# Reading a nanobody interface, mutation by mutation

An arginine stands out on one helix of the target, a long, charged side chain amid valine, isoleucine and tyrosine. The target is a carrier domain-containing protein from Paenibacillus, and the binder is a nanobody.

Target sequence: MLYLNEQVIEETVKNYVKEFDRTTNLLGVTSVRNIIYILTDLENELGFQINDSFVREIKDLTVEKLIEVIPKHLK

Starting nanobody: EVQLVESGGGLVQPGRSLTLSCAASGFTAVLAIMGWYRQAPGKQRELVAAILAENTYYADSVKGRFTISRDNAKNSIYLQMNSLRPEDTALYYCALYELLGSPSLRGGEQYWGQGTQVTVSS

Modelled complex:
């Protein structure tokens, strides 16, 4: 269950970014448009909401931080 | 209707500093991805620095020398450029993508300023 969310996050990023690890800053490896697609795909797959609170809590746009923060914003 | 106005470019000697400013207007989203790109003659436009909330990114060629910052009260971002080198010579563009104010996030566009020239030469 918790591990399924991690897998969904990594697989979603893999659709847009070929090489990364969990600490790679996504702003440095893909386009802004792809970042929007990643975030909106995750919003749909995991049922969280992209809002001010979520964006302010993401201090590094990394898979590691997404795994940490998304569970706090589930609907 | 989003407008971006860059300023602060100029001609400076190697090793000196400049601060670029980008003022945004017509921007209604709570948050945006904003950044600085540059294009040197004969080269492709490249991302120099970006900011989303507290998340920042820097290209390897400028890490430790350039700092992006944001002033929400003025709807502005800045690029502090220290230890400038001739290879930093380029037209610097401010860019913005609205995250939460667009009618459709996937249909949003990235907006560009007209650019401000930075020339680093003896």

All structures and outcomes here come from computation, not from experiment. Residues are numbered sequentially along each chain, without an antibody numbering scheme.

The arginine is the target's R33, which initially hydrogen-bonds to the backbone of the binder's G108. Of the nanobody's three binding loops, CDR1 meets target V32, D52 and V55, CDR2 reaches from L27 across to K59, and CDR3 follows the helix bearing R33. Each variant is made from the running best, at first the starting design, and compared with it. All mutations are in the binder.

## L100->I + R106->V

What do two β-branched side chains do in CDR3? The variant ranks lower. Binder L100 lay against target I50 and N51, while R106 touched Y37, hydrogen-bonded to T40 and formed a salt bridge with D41. The variant cannot be placed reliably on the target, so its contacts are unknown, and neither mutation can be singled out.

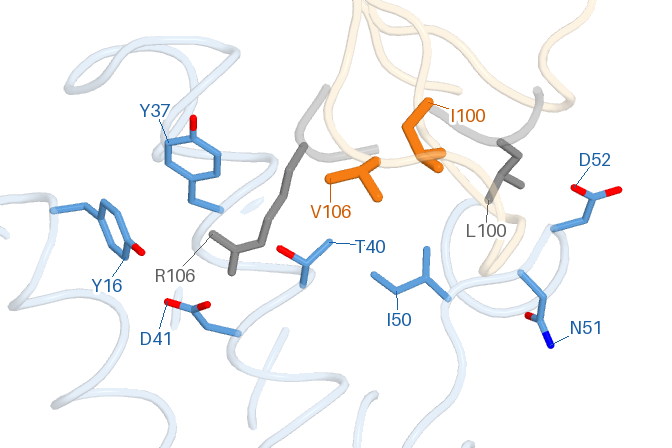
L100->I + R106->V laid onto the earlier pose near target Y37, T40, D41, I50 and N51, with old side chains gray, new ones orange and target residues blue. Here and below, any dashes link polar atoms that lie close in one sampled model; some don't hold up in repeat predictions, and the text doesn't count them.

## N55->A + G101->R

What if CDR2 loses an amide and CDR3 gains a charge? The result is a large predicted gain, and this becomes the running best. Binder N55 hydrogen-bonded to target N25 and the L61 backbone and lay along K59 to L61, whereas alanine touches only D60. G101 had no steady partner, but arginine forms a salt bridge with target E43. CDR1 adds contacts as binder L100 and L105 lose theirs. The new charge pair plausibly helps, though the two mutations are not tested apart.

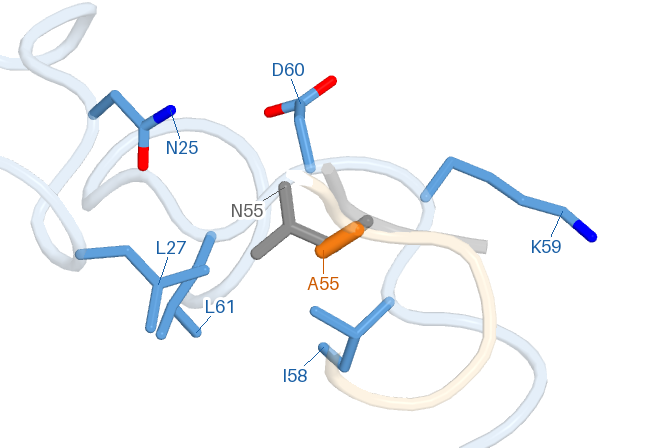
N55->A beside target N25, K59, D60 and L61.

## Y57->L + R101->W

Suppose an aromatic ring leaves CDR2 and another enters CDR3: what follows? This variant comes out far behind in the prediction. It gives up the tyrosine that rested on target L27 and G28 and the arginine that paired with E43. Either loss could matter, but no dependable model of the complex emerges.

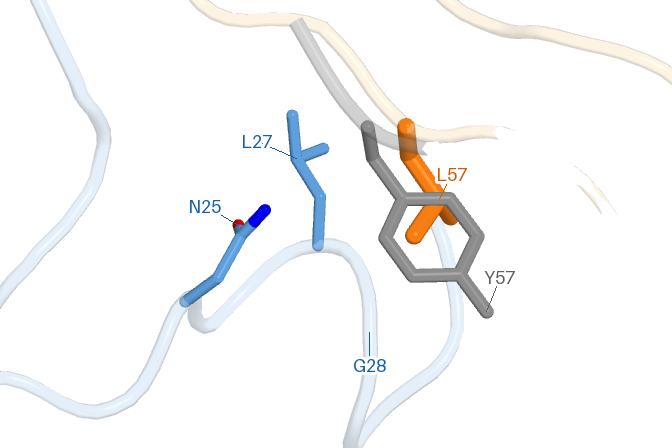
Y57->L near target N25, L27 and G28.

## Y97->F

How much does one hydroxyl in CDR3 matter? Removing it is predicted to improve binding, and F97 is carried forward. Tyrosine touched target V32, R33 and I36; phenylalanine keeps V32 and I36, nonpolar neighbours that probably suit a plain ring. Elsewhere, binder A50 reaches target L27, and binder L31 moves from I36 and L39 to N51 and V55.

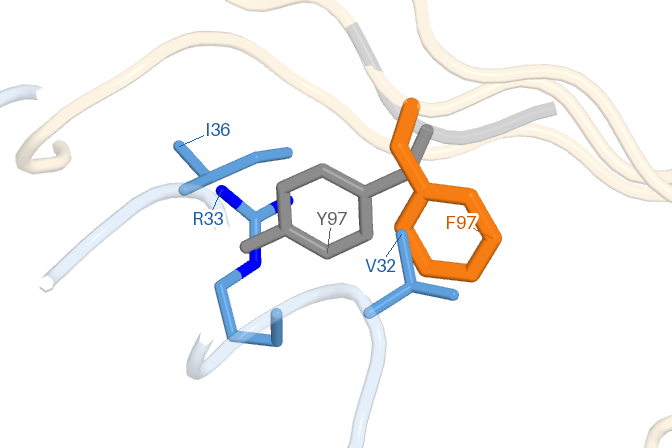
Y97->F among target V32, R33 and I36.

## L31->Q + I33->V + Y57->W

What comes of a less hydrophobic CDR1 and a larger ring in CDR2? The predicted loss is large. Glutamine at 31 trades contact with target V55 for a hydrogen bond to D52. Valine at 33 keeps target V32 but no longer reaches I35 or I36, and tryptophan still covers L27 and G28. Thinner nonpolar packing may be responsible, although the bulkier ring cannot be excluded.

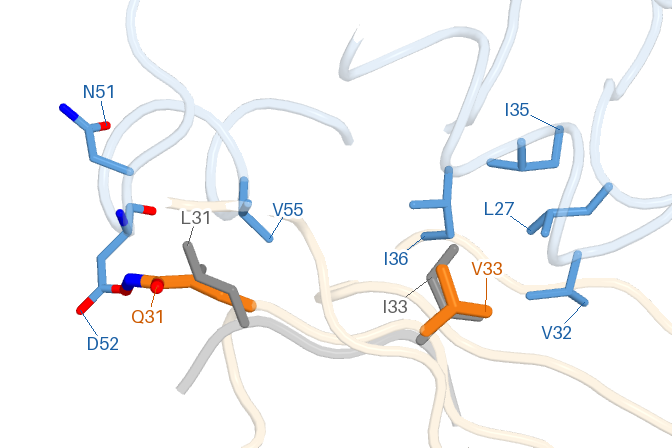
L31->Q + I33->V with target V32, I35, I36, D52 and V55.

## G108->V

What does a side chain at CDR3 position 108 change? The mutation is predicted to be neutral and is not kept. Valine preserves glycine's backbone hydrogen bond to target R33 and nestles against R33, I36 and Y37. However, binder F97 loses I36 and CDR1 rearranges its contacts, so gains and losses may cancel.

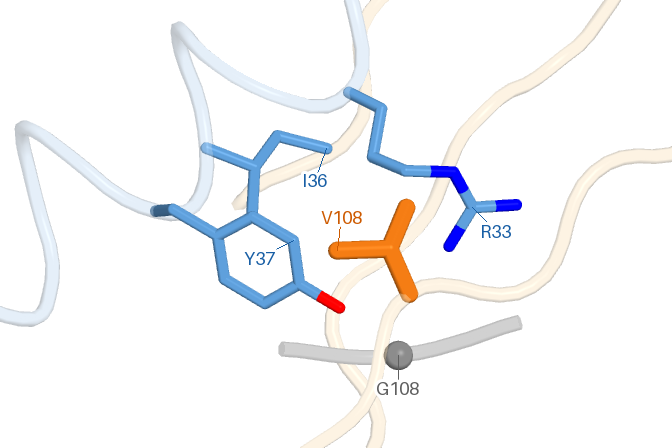
G108->V beside target R33, I36 and Y37.

## G107->S

And if the neighbouring glycine becomes serine? That is predicted to be deleterious. Glycine only grazed target R33, I36 and T40, and serine just brushes R33 and Y37. Next door, binder G108 loses its backbone hydrogen bond to R33, which suggests that glycine at 107 permits the loop shape this bond needs.

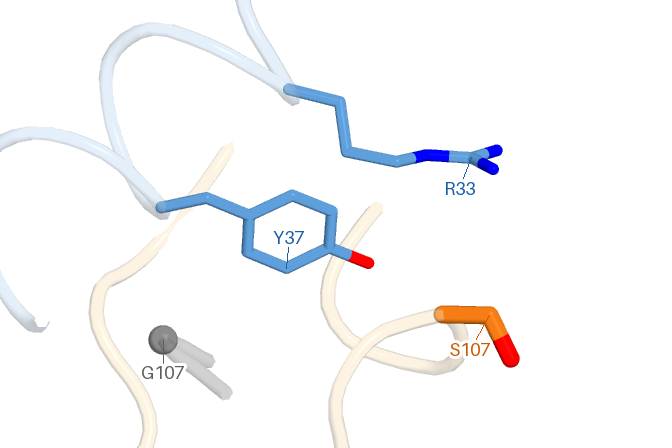
G107->S near target R33 and Y37, with the old binder laid onto the new pose.

## G107->Q + G108->Y + Q110->N

How does the end of CDR3 take three mutations together? The design ranks lower. Tyrosine at 108 lies against target R33 and I36, but the backbone hydrogen bond to R33 disappears, as does the bond from binder Q110. Neither Q107 nor N110 finds a steady partner, and the nanobody shifts on the target. Lost bonding to R33 is a likely contributor.

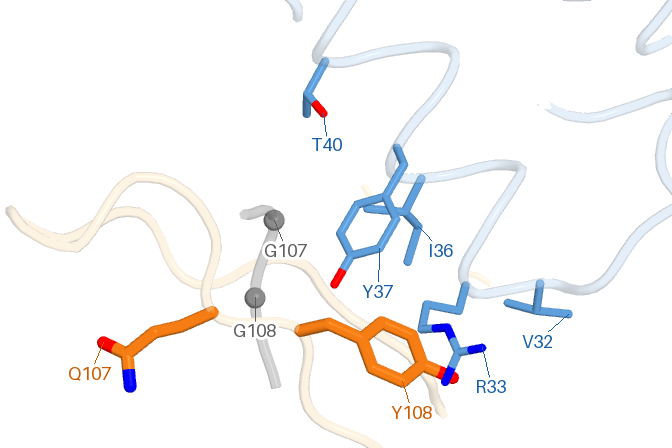
G107->Q + G108->Y with target V32, R33, I36, Y37 and T40.

## Y57->M

What happens when methionine alone replaces the CDR2 tyrosine? It is predicted to impair binding severely. Methionine retains target L27 but loses G28, and binder A50 also parts from L27. Glycine leaves the target's backbone exposed, and a flat ring probably covers that surface better than a flexible nonpolar chain does.

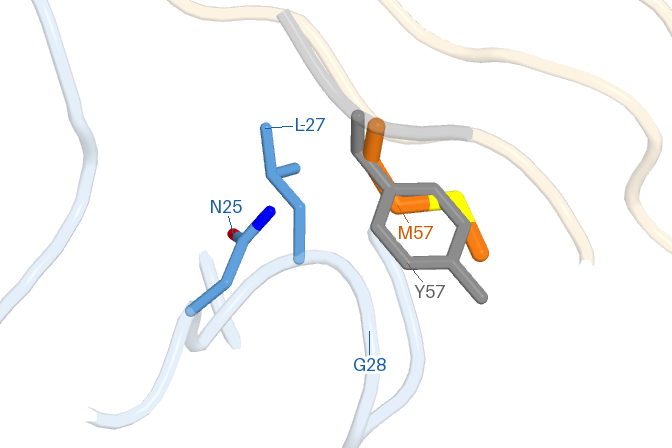
Y57->M beside target N25, L27 and G28.

## T56->L

Does the side chain one position earlier matter? The ranking hardly moves, and threonine stays. Both residues hydrogen-bond to target N25 through their backbone, which presumably explains why the swap is tolerated.

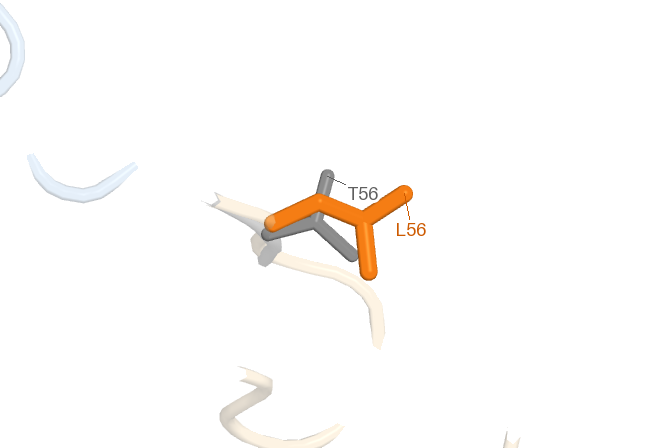
T56->L, with no target residue close enough to be drawn.

## Y57->E + R106->Y + G107->Y

What about an acid in CDR2 and two tyrosines in CDR3? The combination ranks far lower. It removes the ring over target L27 and G28, the arginine bonded to target Y16, R33 and D41, and the flexible glycine at 107. Its placement is too uncertain to read new contacts, though single mutations have already shown 57 and 107 to be sensitive.

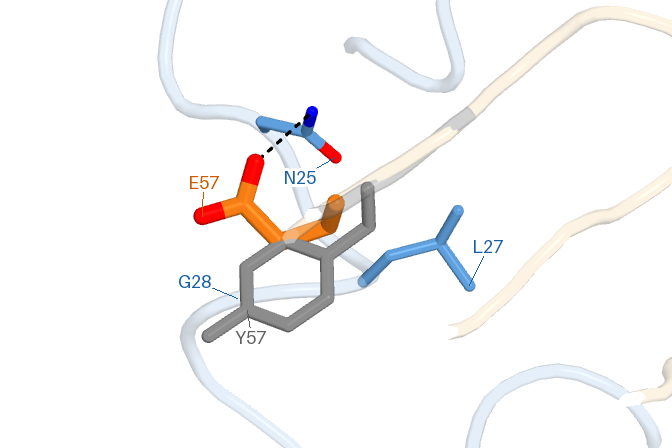
Y57->E near target N25, L27 and G28.

## A53->Y + Y57->S

What if CDR2 carries its tyrosine at 53, with serine at 57? The variant comes out level in the prediction, leaving the running best unchanged. Serine loses target G28 but still touches L27 and hydrogen-bonds to its backbone. Tyrosine at 53 extends alanine's contact with target V55 to R56. Either addition might offset the missing ring at 57.

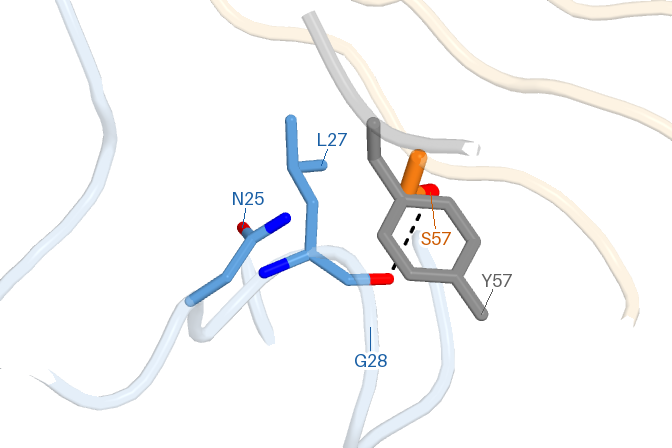
Y57->S with target N25, L27 and G28.

## A55->F + F97->Y

How does a ring at 55 fare with the hydroxyl restored at 97? The pair is predicted to be strongly deleterious. Phenylalanine spreads beyond target D60 to L27, K59 and L61, and Y97 regains R33. Yet binder A50, E54 and T56 lose their respective holds on target L27, K59 and N25. Bulk at 55 may displace CDR2, while the mutation at 97 undoes an earlier gain.

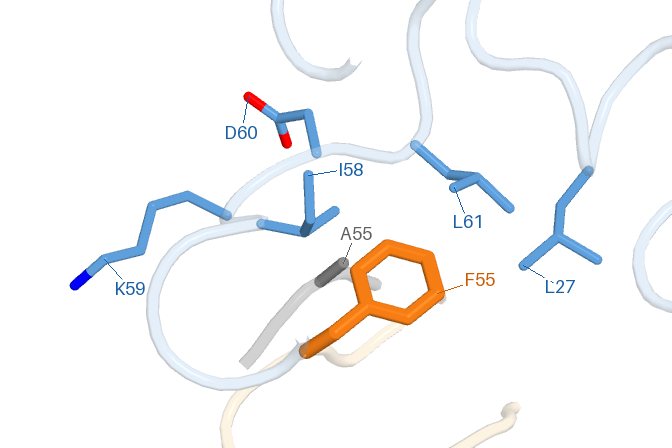
A55->F among target L27, K59, D60 and L61.

## R106->N

What does exchanging this CDR3 arginine for a short amide do? The predicted effect is neutral, and the mutation is not retained. Arginine bonded to target Y16, R33 and D41 and leaned on Y37; asparagine merely skims Y37. Binder L99 and R101 pick up target L39 and T40, respectively, which may compensate. A salt bridge can also be worth little when water competes for both charges.

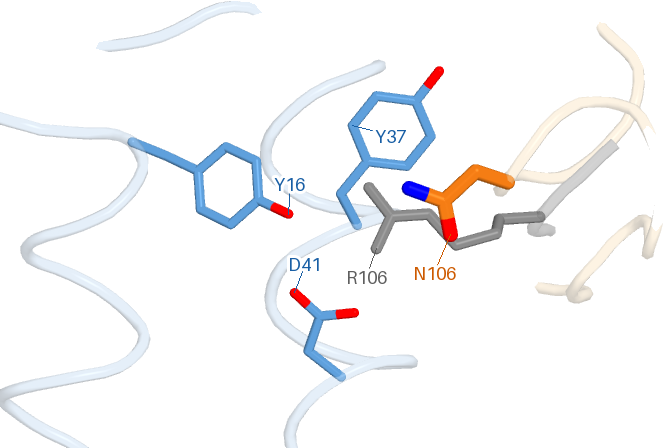
R106->N near target Y16, Y37 and D41.

## L31->I + Y57->V

How do β-branched residues fare in CDR1 and CDR2? They leave the design far behind in the prediction. Isoleucine at 31 keeps target N51 and exchanges V55 for D52. Valine at 57 touches L27 but misses G28, as methionine did, and cannot offer serine's side-chain hydrogen bond. That makes 57 the likelier cause, without clearing 31.

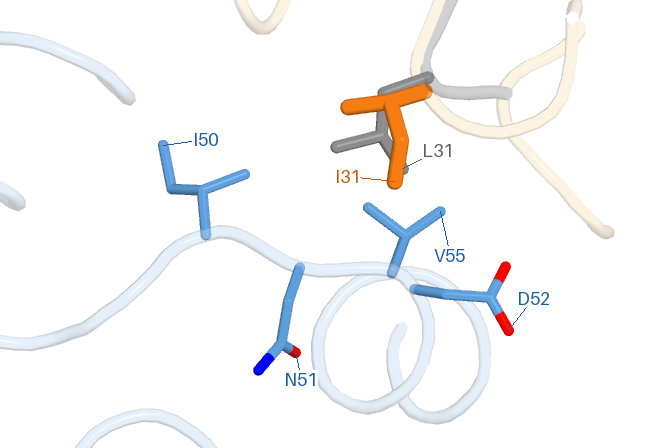
L31->I beside target I50, N51, D52 and V55.

## R106->V + G108->V + Q110->E

What do two valines and an acid bring to CDR3? Together they are predicted to be beneficial, giving a new running best. V106 gives up arginine's contacts and rests on target T40. V108 keeps the backbone bond to R33 and fits against R33, I36 and Y37. At 110, glutamine's hydrogen bond to R33 becomes a salt bridge. Since G108->V alone was neutral, the charge pair is an attractive explanation, but no variant isolates it.

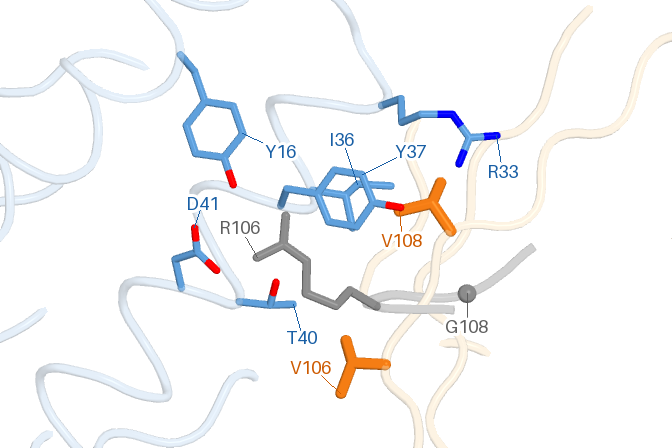
R106->V + G108->V with target R33, I36, Y37, T40 and D41.

## A53->N

What does an amide do at CDR2 position 53? The variant ranks about the same, so alanine remains. Alanine touched only target V55; asparagine also meets R56 and hydrogen-bonds to the backbones of V55, R56 and I58. Binder L52 loses V55, however, and this, with the cost of stripping water from an amide, may cancel the benefit.

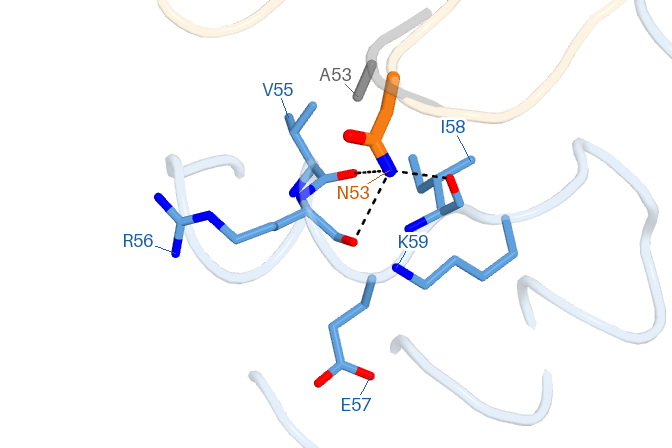
A53->N near target V55, R56 and I58.

## The resulting design

The overall best carries N55->A + Y97->F + G101->R + R106->V + G108->V + Q110->E. It ranks far higher than the start, and its interface is predicted with confidence.

Final nanobody: EVQLVESGGGLVQPGRSLTLSCAASGFTAVLAIMGWYRQAPGKQRELVAAILAEATYYADSVKGRFTISRDNAKNSIYLQMNSLRPEDTALYYCALFELLRSPSLVGVEEYWGQGTQVTVSS

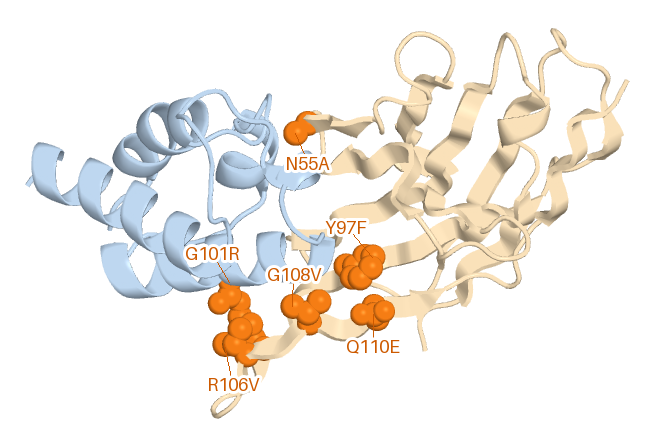
The whole final complex, with the target pale blue, the binder pale orange and side chains that differ from the start as orange spheres.

## What this target wants from a binder

The predictions favor a nonpolar centre flanked by complementary charges. Binder L31, I33, F97, L99 and V108 cover the target helix around V32 and I36, with phenylalanine preferred to tyrosine at 97. Around them, binder R101 pairs with target E43, E110 with R33, and E54 with K59, although none of these pairs is tested alone.

In CDR2, the predictions favor a small residue at 55 and tyrosine at 57, over target L27 and G28; the only replacement at 57 to hold level is serine, accompanied by Y53. In CDR3, they favor glycine at 107 and an intact backbone hydrogen bond from 108 to target R33. Positions 53, 56 and 106 appear more forgiving.

They argue against aliphatic replacements at 57 and side chains at 107 and, less certainly, against bulk at 55 or a less hydrophobic CDR1. Extra contacts at one position often bring no predicted gain when other residues lose theirs.